# A minibinder for an AfsR/SARP family regulator, mutation by mutation

Our target is an AfsR/SARP family transcriptional regulator from Micromonospora craniellae.

Target sequence: MPVTVFRVLGPLDCQTHDTTIRINGAKNQTVLGMLLLADGTPVALSRLVDVVWSAAAPSTASKQIRNAVSHLRHLLVGTGVTISAIGDGYLLDELFRIAVSGRRRSVTG

Starting minibinder: LYRWADNMRLVPEGGGNYNLEFIFPPPGMPEKEIKKLVGDEEISDEKLKRVLRKEYEQAKRLIKKGKNEDAEARVPIIKVMLELLDQ

In silico complex, binder last:
Amino acid sequence: MPVTVFRVLGPLDCQTHDTTIRINGAKNQTVLGMLLLADGTPVALSRLVDVVWSAAAPSTASKQIRNAVSHLRHLLVGTGVTISAIGDGYLLDELFRIAVSGRRRSVTG
Amino acid sequence: LYRWADNMRLVPEGGGNYNLEFIFPPPGMPEKEIKKLVGDEEISDEKLKRVLRKEYEQAKRLIKKGKNEDAEARVPIIKVMLELLDQ
């Protein structure tokens, strides 16, 4: 099985095997970035809304986050990385979880 | 000594620019090979903050110049990273 690598300071992409998957759209990129930063812990829906829209979230914000997650799930098929729904939030669920010392605090809330 | 996660690395891209990679090795890869993949260089918080501040300001300038979806996504992500490093 290949290594999966996300790159986040340039155009956000996911590289697995010989394939590079571009993550297009500011909302899609922000959601994925937040899930990556949470390091396998759930990120509340309200937190995702606040990060994407700061103070001016539309009434459709929750639907738009669900649509972004659906899109990300399709893009990540075959990478070994999936997005799970936990309570009212989401987490990046990895088959490749590495348990190592020095983990920083989660961004979940 | 802070490493965001042991699967993260700061990758130089020339000209003093960097990218940040999150690496997910396959199940069963030997720990020795995982360490080679991620690298053994420890990244100081101060170096990471300097890189992130530079990228943050660059993204904000790109947004002011016009539509840039990548820059729009970068700002909130980096802001959260900087907040975590200040805890």

Every structure and binding effect here is computed, and would need confirming by experiment.

## Helix 3 and the target's L9 loop

We begin with D70W/M81V, and with this pair the binder likely ranks below the starting design. Both positions lie in the binder's helix 3. D70 hydrogen-bonds to target Q29; tryptophan gives that up and bonds to the backbone of target L9 and G10. Valine at 81 still meets target L37, as methionine does. The cost could be the lost Q29 bond or the shorter side chain, and we keep neither mutation.

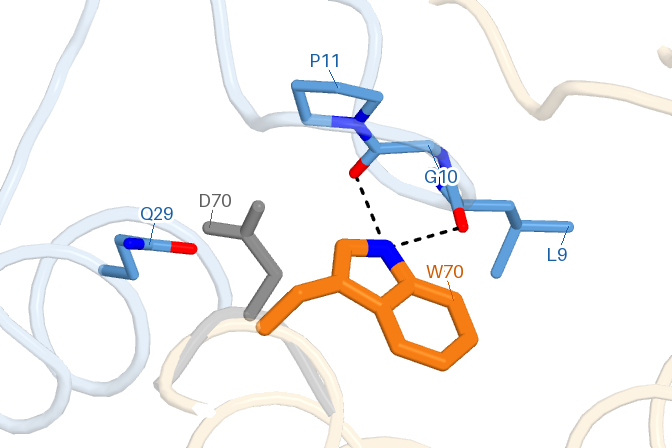
D70W beside target L9, G10, P11 and Q29, with the old side chain gray, the new one orange and target residues blue. Throughout, dashed lines are the polar contacts of just the one model drawn; the text counts only contacts that most of the models share.

Here's the takeaway for E55R/P76K: predicted binding improves. In helix 2, E55 only grazes target L9, whereas arginine rests against it and hydrogen-bonds to its backbone. In helix 3, lysine keeps proline's contact with target T30, adds V51 and bonds to the backbone of V52. Long hydrogen-bond donors plausibly suit these backbone carbonyls, and removing proline may also steady the helix. We carry both forward in what I'll call the working design.

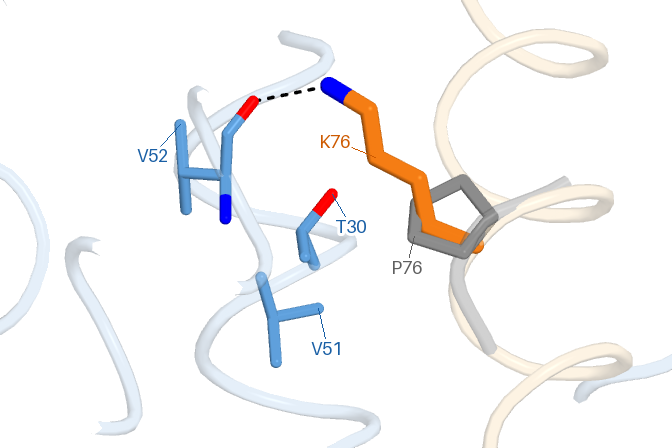
P76K with target T30, V51 and V52.

Introducing R3V/L20I leaves predicted affinity about where the working design has it. Binder position 3, in the opening loop, hardly reaches the target as either residue. In strand 2, isoleucine reproduces leucine's backbone pairing with target V8 and its packing against V8 and L9, so either shape seems to fit. Neither mutation is kept.

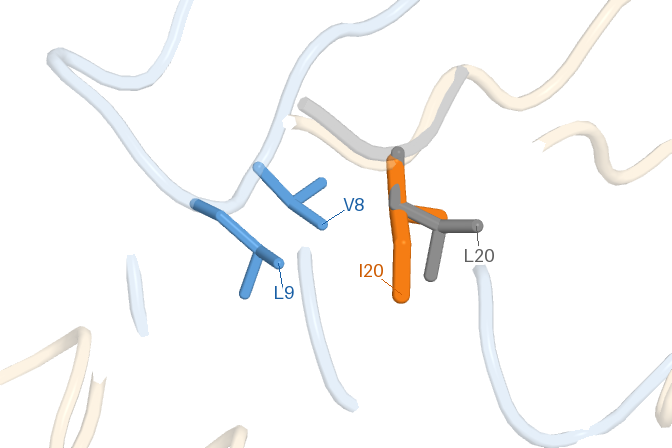
L20I against target V8 and L9.

The modeled complex suggests that A5P/R74Q tightens binding relative to the working design. Proline in the opening loop settles against target D39, which alanine only brushes. In helix 3, glutamine keeps arginine's hydrogen bond to the backbone of target G10 and trades the one to L9 for one to V8. Nearby, binder E69 engages target A26, although binder W4 and V80 leave target L37. A stiffer loop or a better-fitting amide could be responsible. Both mutations join the working design.

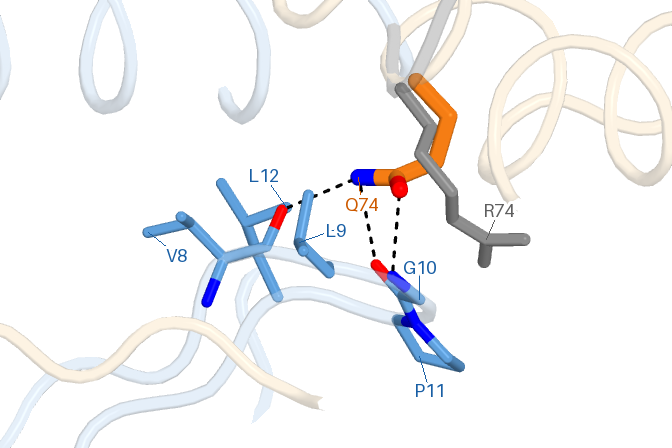
R74Q along the target stretch from V8 to L12.

With E21Q/I77L, the binder likely ranks alongside the working design. Glutamine in strand 2 stays on target V5 but lets go of R7. Leucine in helix 3 still covers target T30 and G33, exchanging L12 for M34. This looks like packing redistributed for no net gain, and we retain E21 and I77.

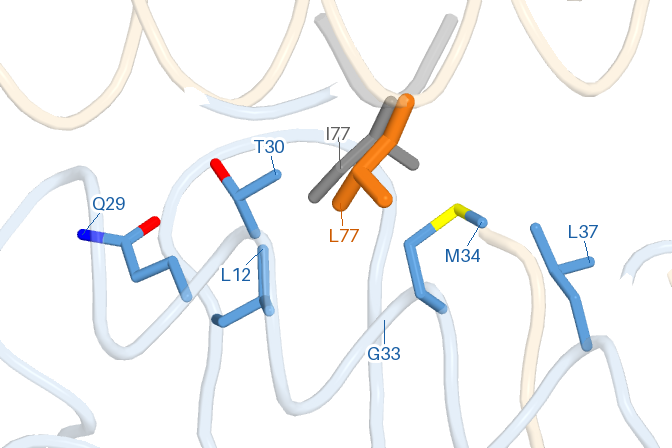
I77L among target L12, T30, G33 and M34.

## The binder's loops and strand 2

For N7Q/P25L, the takeaway is that computed binding holds steady. In the opening loop, N7 hydrogen-bonds to target R97, while the longer glutamine finds no lasting partner. Just past strand 2, leucine makes firmer contact with target V3, and elsewhere binder Y2 bonds to target R47. Gains and losses may cancel; the working design stands.

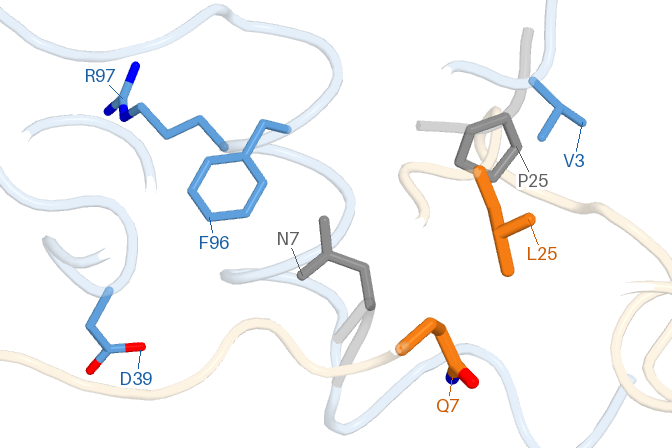
P25L and N7Q with target V3, D39, F96 and R97.

Putting F22Y/V80Q into the binder is expected to leave affinity essentially unchanged. Tyrosine preserves the strand's backbone pairing with target F6 and the ring's contacts with V8 and L36. In helix 3, glutamine stays against target M34 and V51 and adds a hydrogen bond to R47. That bond may merely replace one to water. We leave this pair behind.

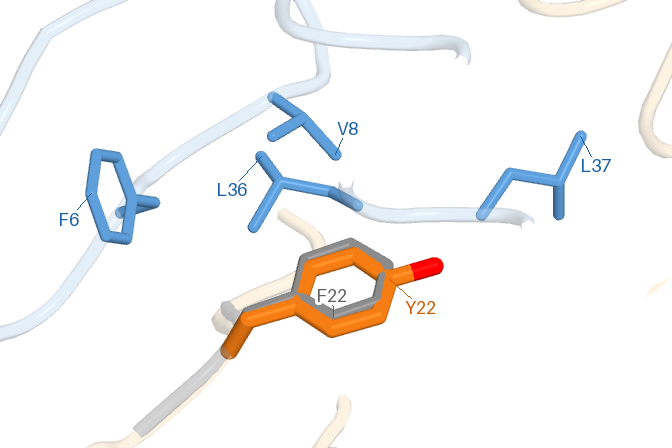
F22Y beside target F6, V8, L36 and L37.

The model suggests that W4M/D6T makes little difference to binding. Both sit in the opening loop, where position 4 is at the fringe of the interface before and after. Threonine removes the salt bridge from binder D6 to target R104 and only skims the surface. That bridge therefore seems dispensable, though the working design keeps it, along with W4.

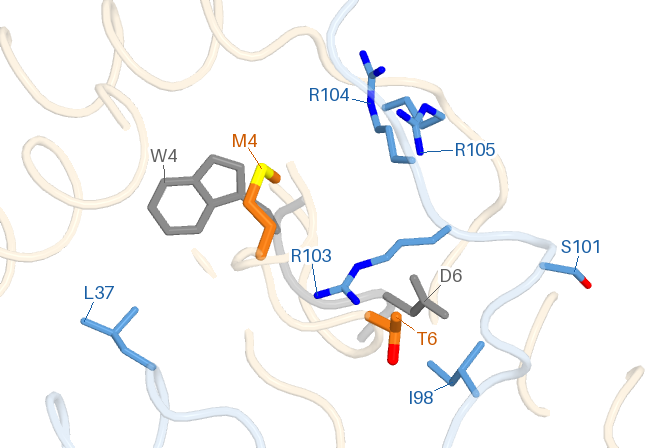
D6T and W4M near target L37, I98, R103 and R104.

With P26E/K35R, the binder is predicted to stand level with the working design. Loop residue P26 lies across target M1, P2 and V3. Glutamate narrows that packing to P2 but hydrogen-bonds to target H17, and it pairs with the P2 backbone, presumably using the amide hydrogen proline lacks. Arginine in helix 1 just brushes target S101. Neither mutation goes forward.

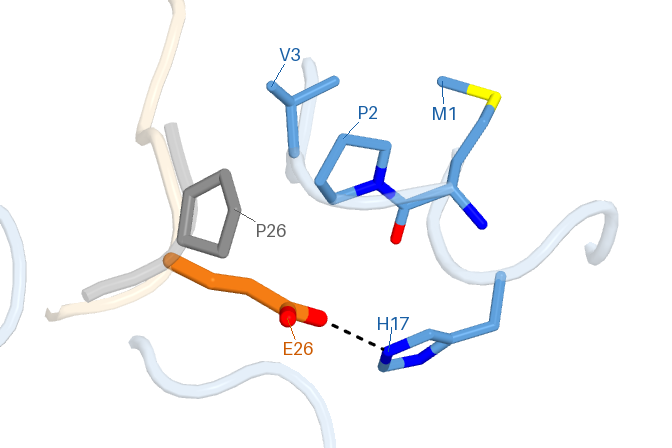
P26E with target M1, P2, V3 and H17.

What about P26W/K76Y? Predicted binding holds steady again. Tryptophan also pairs with the backbone of target P2, and reaches F96. In helix 3, tyrosine retains lysine's current contacts with target T30 and V52 but loses the bond to the V52 backbone. Either that bond matters little or the tryptophan compensates. We stay with P26 and K76.

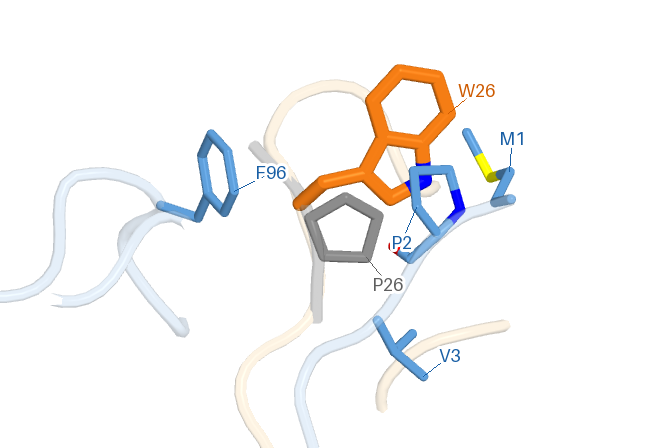
P26W with target M1, P2, V3 and F96.

Introducing D6N/E72D leaves computed affinity much the same. Neutral asparagine gives up the loop's salt bridge to target R104 and leans on V100, further evidence that the bridge is optional. In helix 3, either acid at 72 makes only glancing contact with target A26. The working design is unchanged.

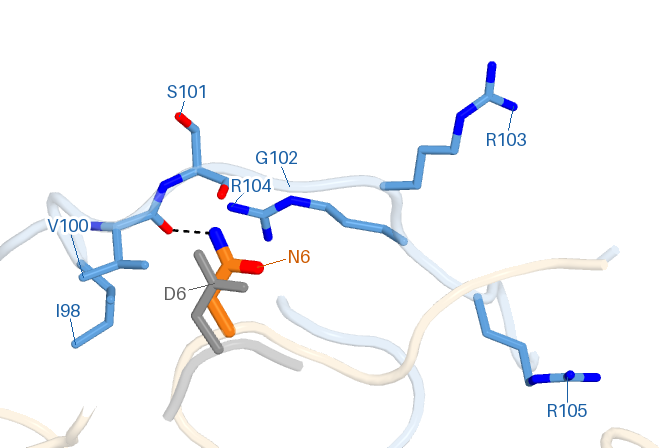
D6N near target I98 and the stretch from V100 to R105.

## The target's L36 patch and the front of helix 3

The modeled complex suggests that F22E/D70N loosens binding compared with the working design. Glutamate maintains the strand pairing with target F6, but loses V8 and puts a negative charge against nonpolar L36, close to the target's acidic D39. Asparagine at 70 keeps both target P11 and the bond to Q29. That makes F22E the more obvious suspect, although this trial cannot separate the two. We drop both.

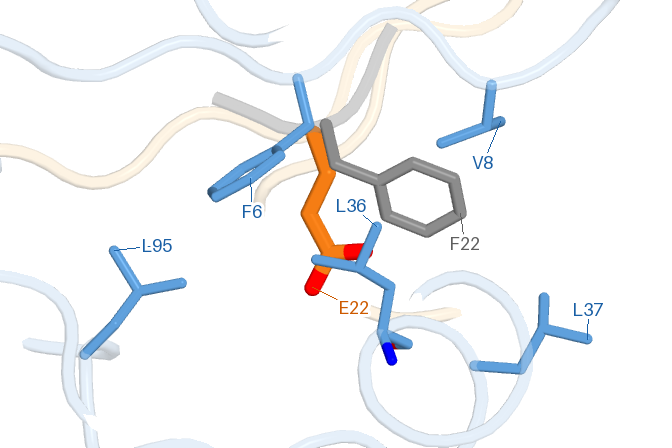
F22E among target F6, V8, L36, L37 and L95.

With E69F/D70N, the binder likely ranks below the working design. E69, in helix 3, sits against target A26 and hydrogen-bonds to its backbone; phenylalanine cannot make that side-chain bond and finds no stable contact. N70 again bonds to target Q29. Losing A26 is a plausible cause, but notice that this trial and the previous one share D70N, so the charge at 70 may matter too. Neither is kept.

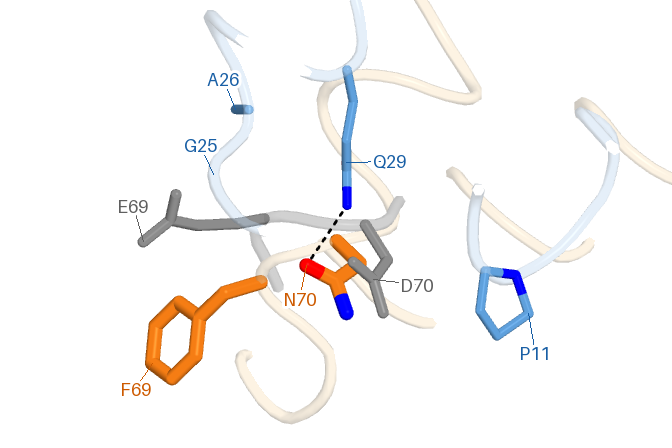
D70N and E69F beside target P11, G25, A26 and Q29.

Here's the takeaway for the binder mutations F24H/L37W: modeled binding holds steady. Histidine in strand 2 keeps the backbone pairing with target T4 and the contacts with F6, L36 and V81, so a more polar ring appears acceptable. Tryptophan in helix 1 extends from target V3 onto V5, with no evident net benefit. We keep the working design.

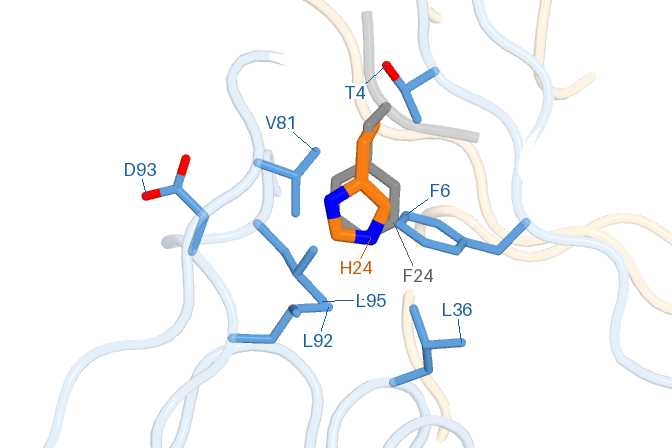
F24H among target T4, F6, L36, V81, L92 and L95.

Introducing E69Y/I77T lowers predicted affinity. Both are in helix 3. Tyrosine, like phenylalanine, loses the bond to the backbone of target A26. I77 fits against target L12, T30 and G33, while the smaller, polar threonine scarcely reaches that surface. Since leucine is tolerated here, hydrophobic bulk probably counts, though either mutation could account for the decline. Both are discarded.

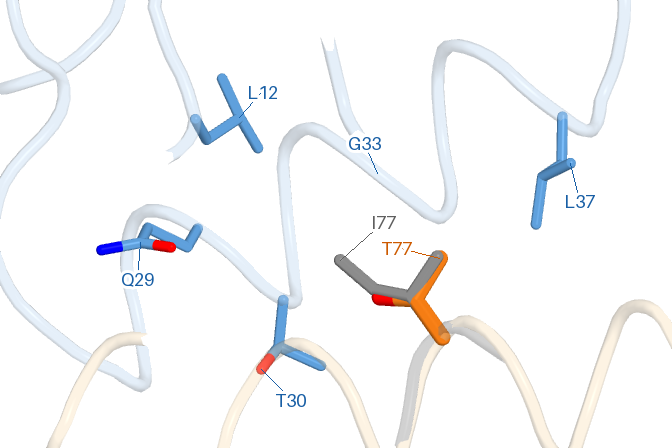
I77T facing target L12, Q29, T30, G33 and L37.

In the modeled complex, F24Y/K35E does not appreciably change binding. Tyrosine holds the strand pairing with target T4 and still lies against F6, L36 and V81, so this site accommodates another flat ring. Glutamate in helix 1 only grazes target V100, which may be why either charge is tolerated at binder position 35. We adopt neither.

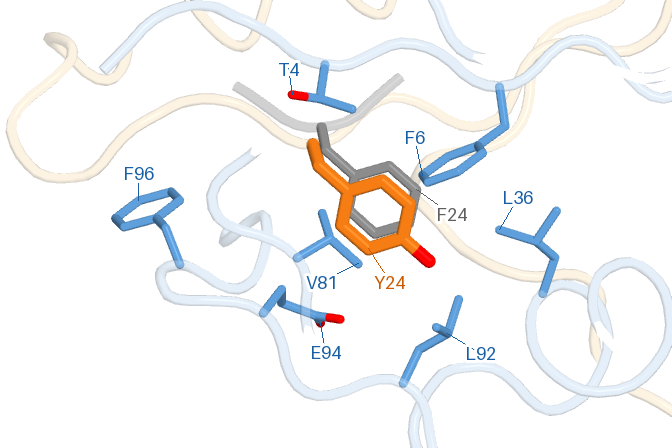
F24Y among target T4, F6, L36, V81 and E94.

## The ends of strand 2 and their neighboring helices

With N19S/M81E, the binder likely falls below the working design. In strand 2, N19 contacts target R7 and L9 and hydrogen-bonds to the backbone of V8 and L9; the shorter serine retains only the V8 bond. Binder L20 also loses packing against target V8, and Q74 its bond there. In helix 3, glutamate still touches target L37, but sets a charge against a greasy side chain. Both changes could hurt, and neither stays.

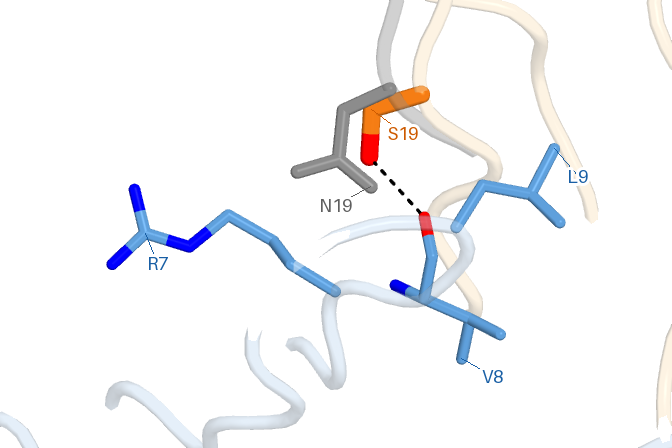
N19S beside target R7, V8 and L9.

For P26L/R55M, the takeaway is that predicted binding deteriorates. Leucine in the loop pairs with the backbone of target P2 and gives up M1 and V3, just as the tolerated glutamate and tryptophan do. That points tentatively to R55M in helix 2. Yet methionine still rests on target L9, which is all arginine does in the current working design. Binder L20 and I77 lose packing on target V8 and L12, respectively, but the contacts don't settle the cause. We keep P26 and R55.

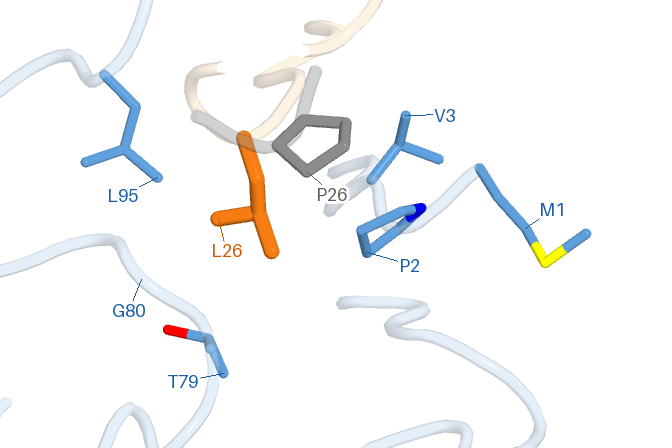
P26L near target M1, P2, V3, T79, G80 and L95.

## The whole interface

The best design overall carries A5P/E55R/R74Q/P76K. It is predicted to bind better than the start, with a confidently modeled interface.

Final sequence: LYRWPDNMRLVPEGGGNYNLEFIFPPPGMPEKEIKKLVGDEEISDEKLKRVLRKRYEQAKRLIKKGKNEDAEAQVKIIKVMLELLDQ

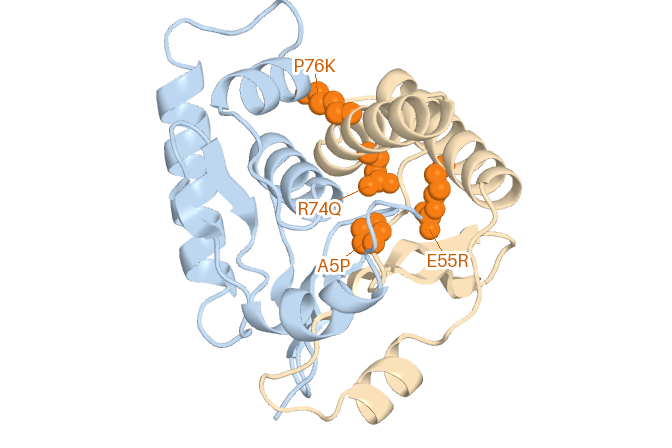
The final complex, with the target pale blue, the binder pale orange and side chains that differ from the start as orange spheres.

So what does this target want? The predictions favor a binder strand whose positions 20, 22 and 24 pair with the backbone of target V8, F6 and T4. They accept leucine or isoleucine at 20 and aromatic rings at 22 and 24. Around the target's L9 loop, they favor binder N19 and Q74, amides that bond to backbone, with R55 alongside. K76 reaches toward target V52 and P5 toward D39, though each adopted mutation shares its credit with a partner.

Along helix 3, the predictions favor keeping the acids E69 and D70 facing target A26 and Q29, and sizable hydrophobic side chains at 77 and 81. Binder positions 3, 4, 6, 7 and 35 look forgiving. Bearing in mind that all the evidence comes from pairs, the changes to avoid are an acid at 22 or 81, a shorter side chain at 19, a small polar one at 77, aromatic rings at 69 or 70, and loss of the charge at 55 or 70.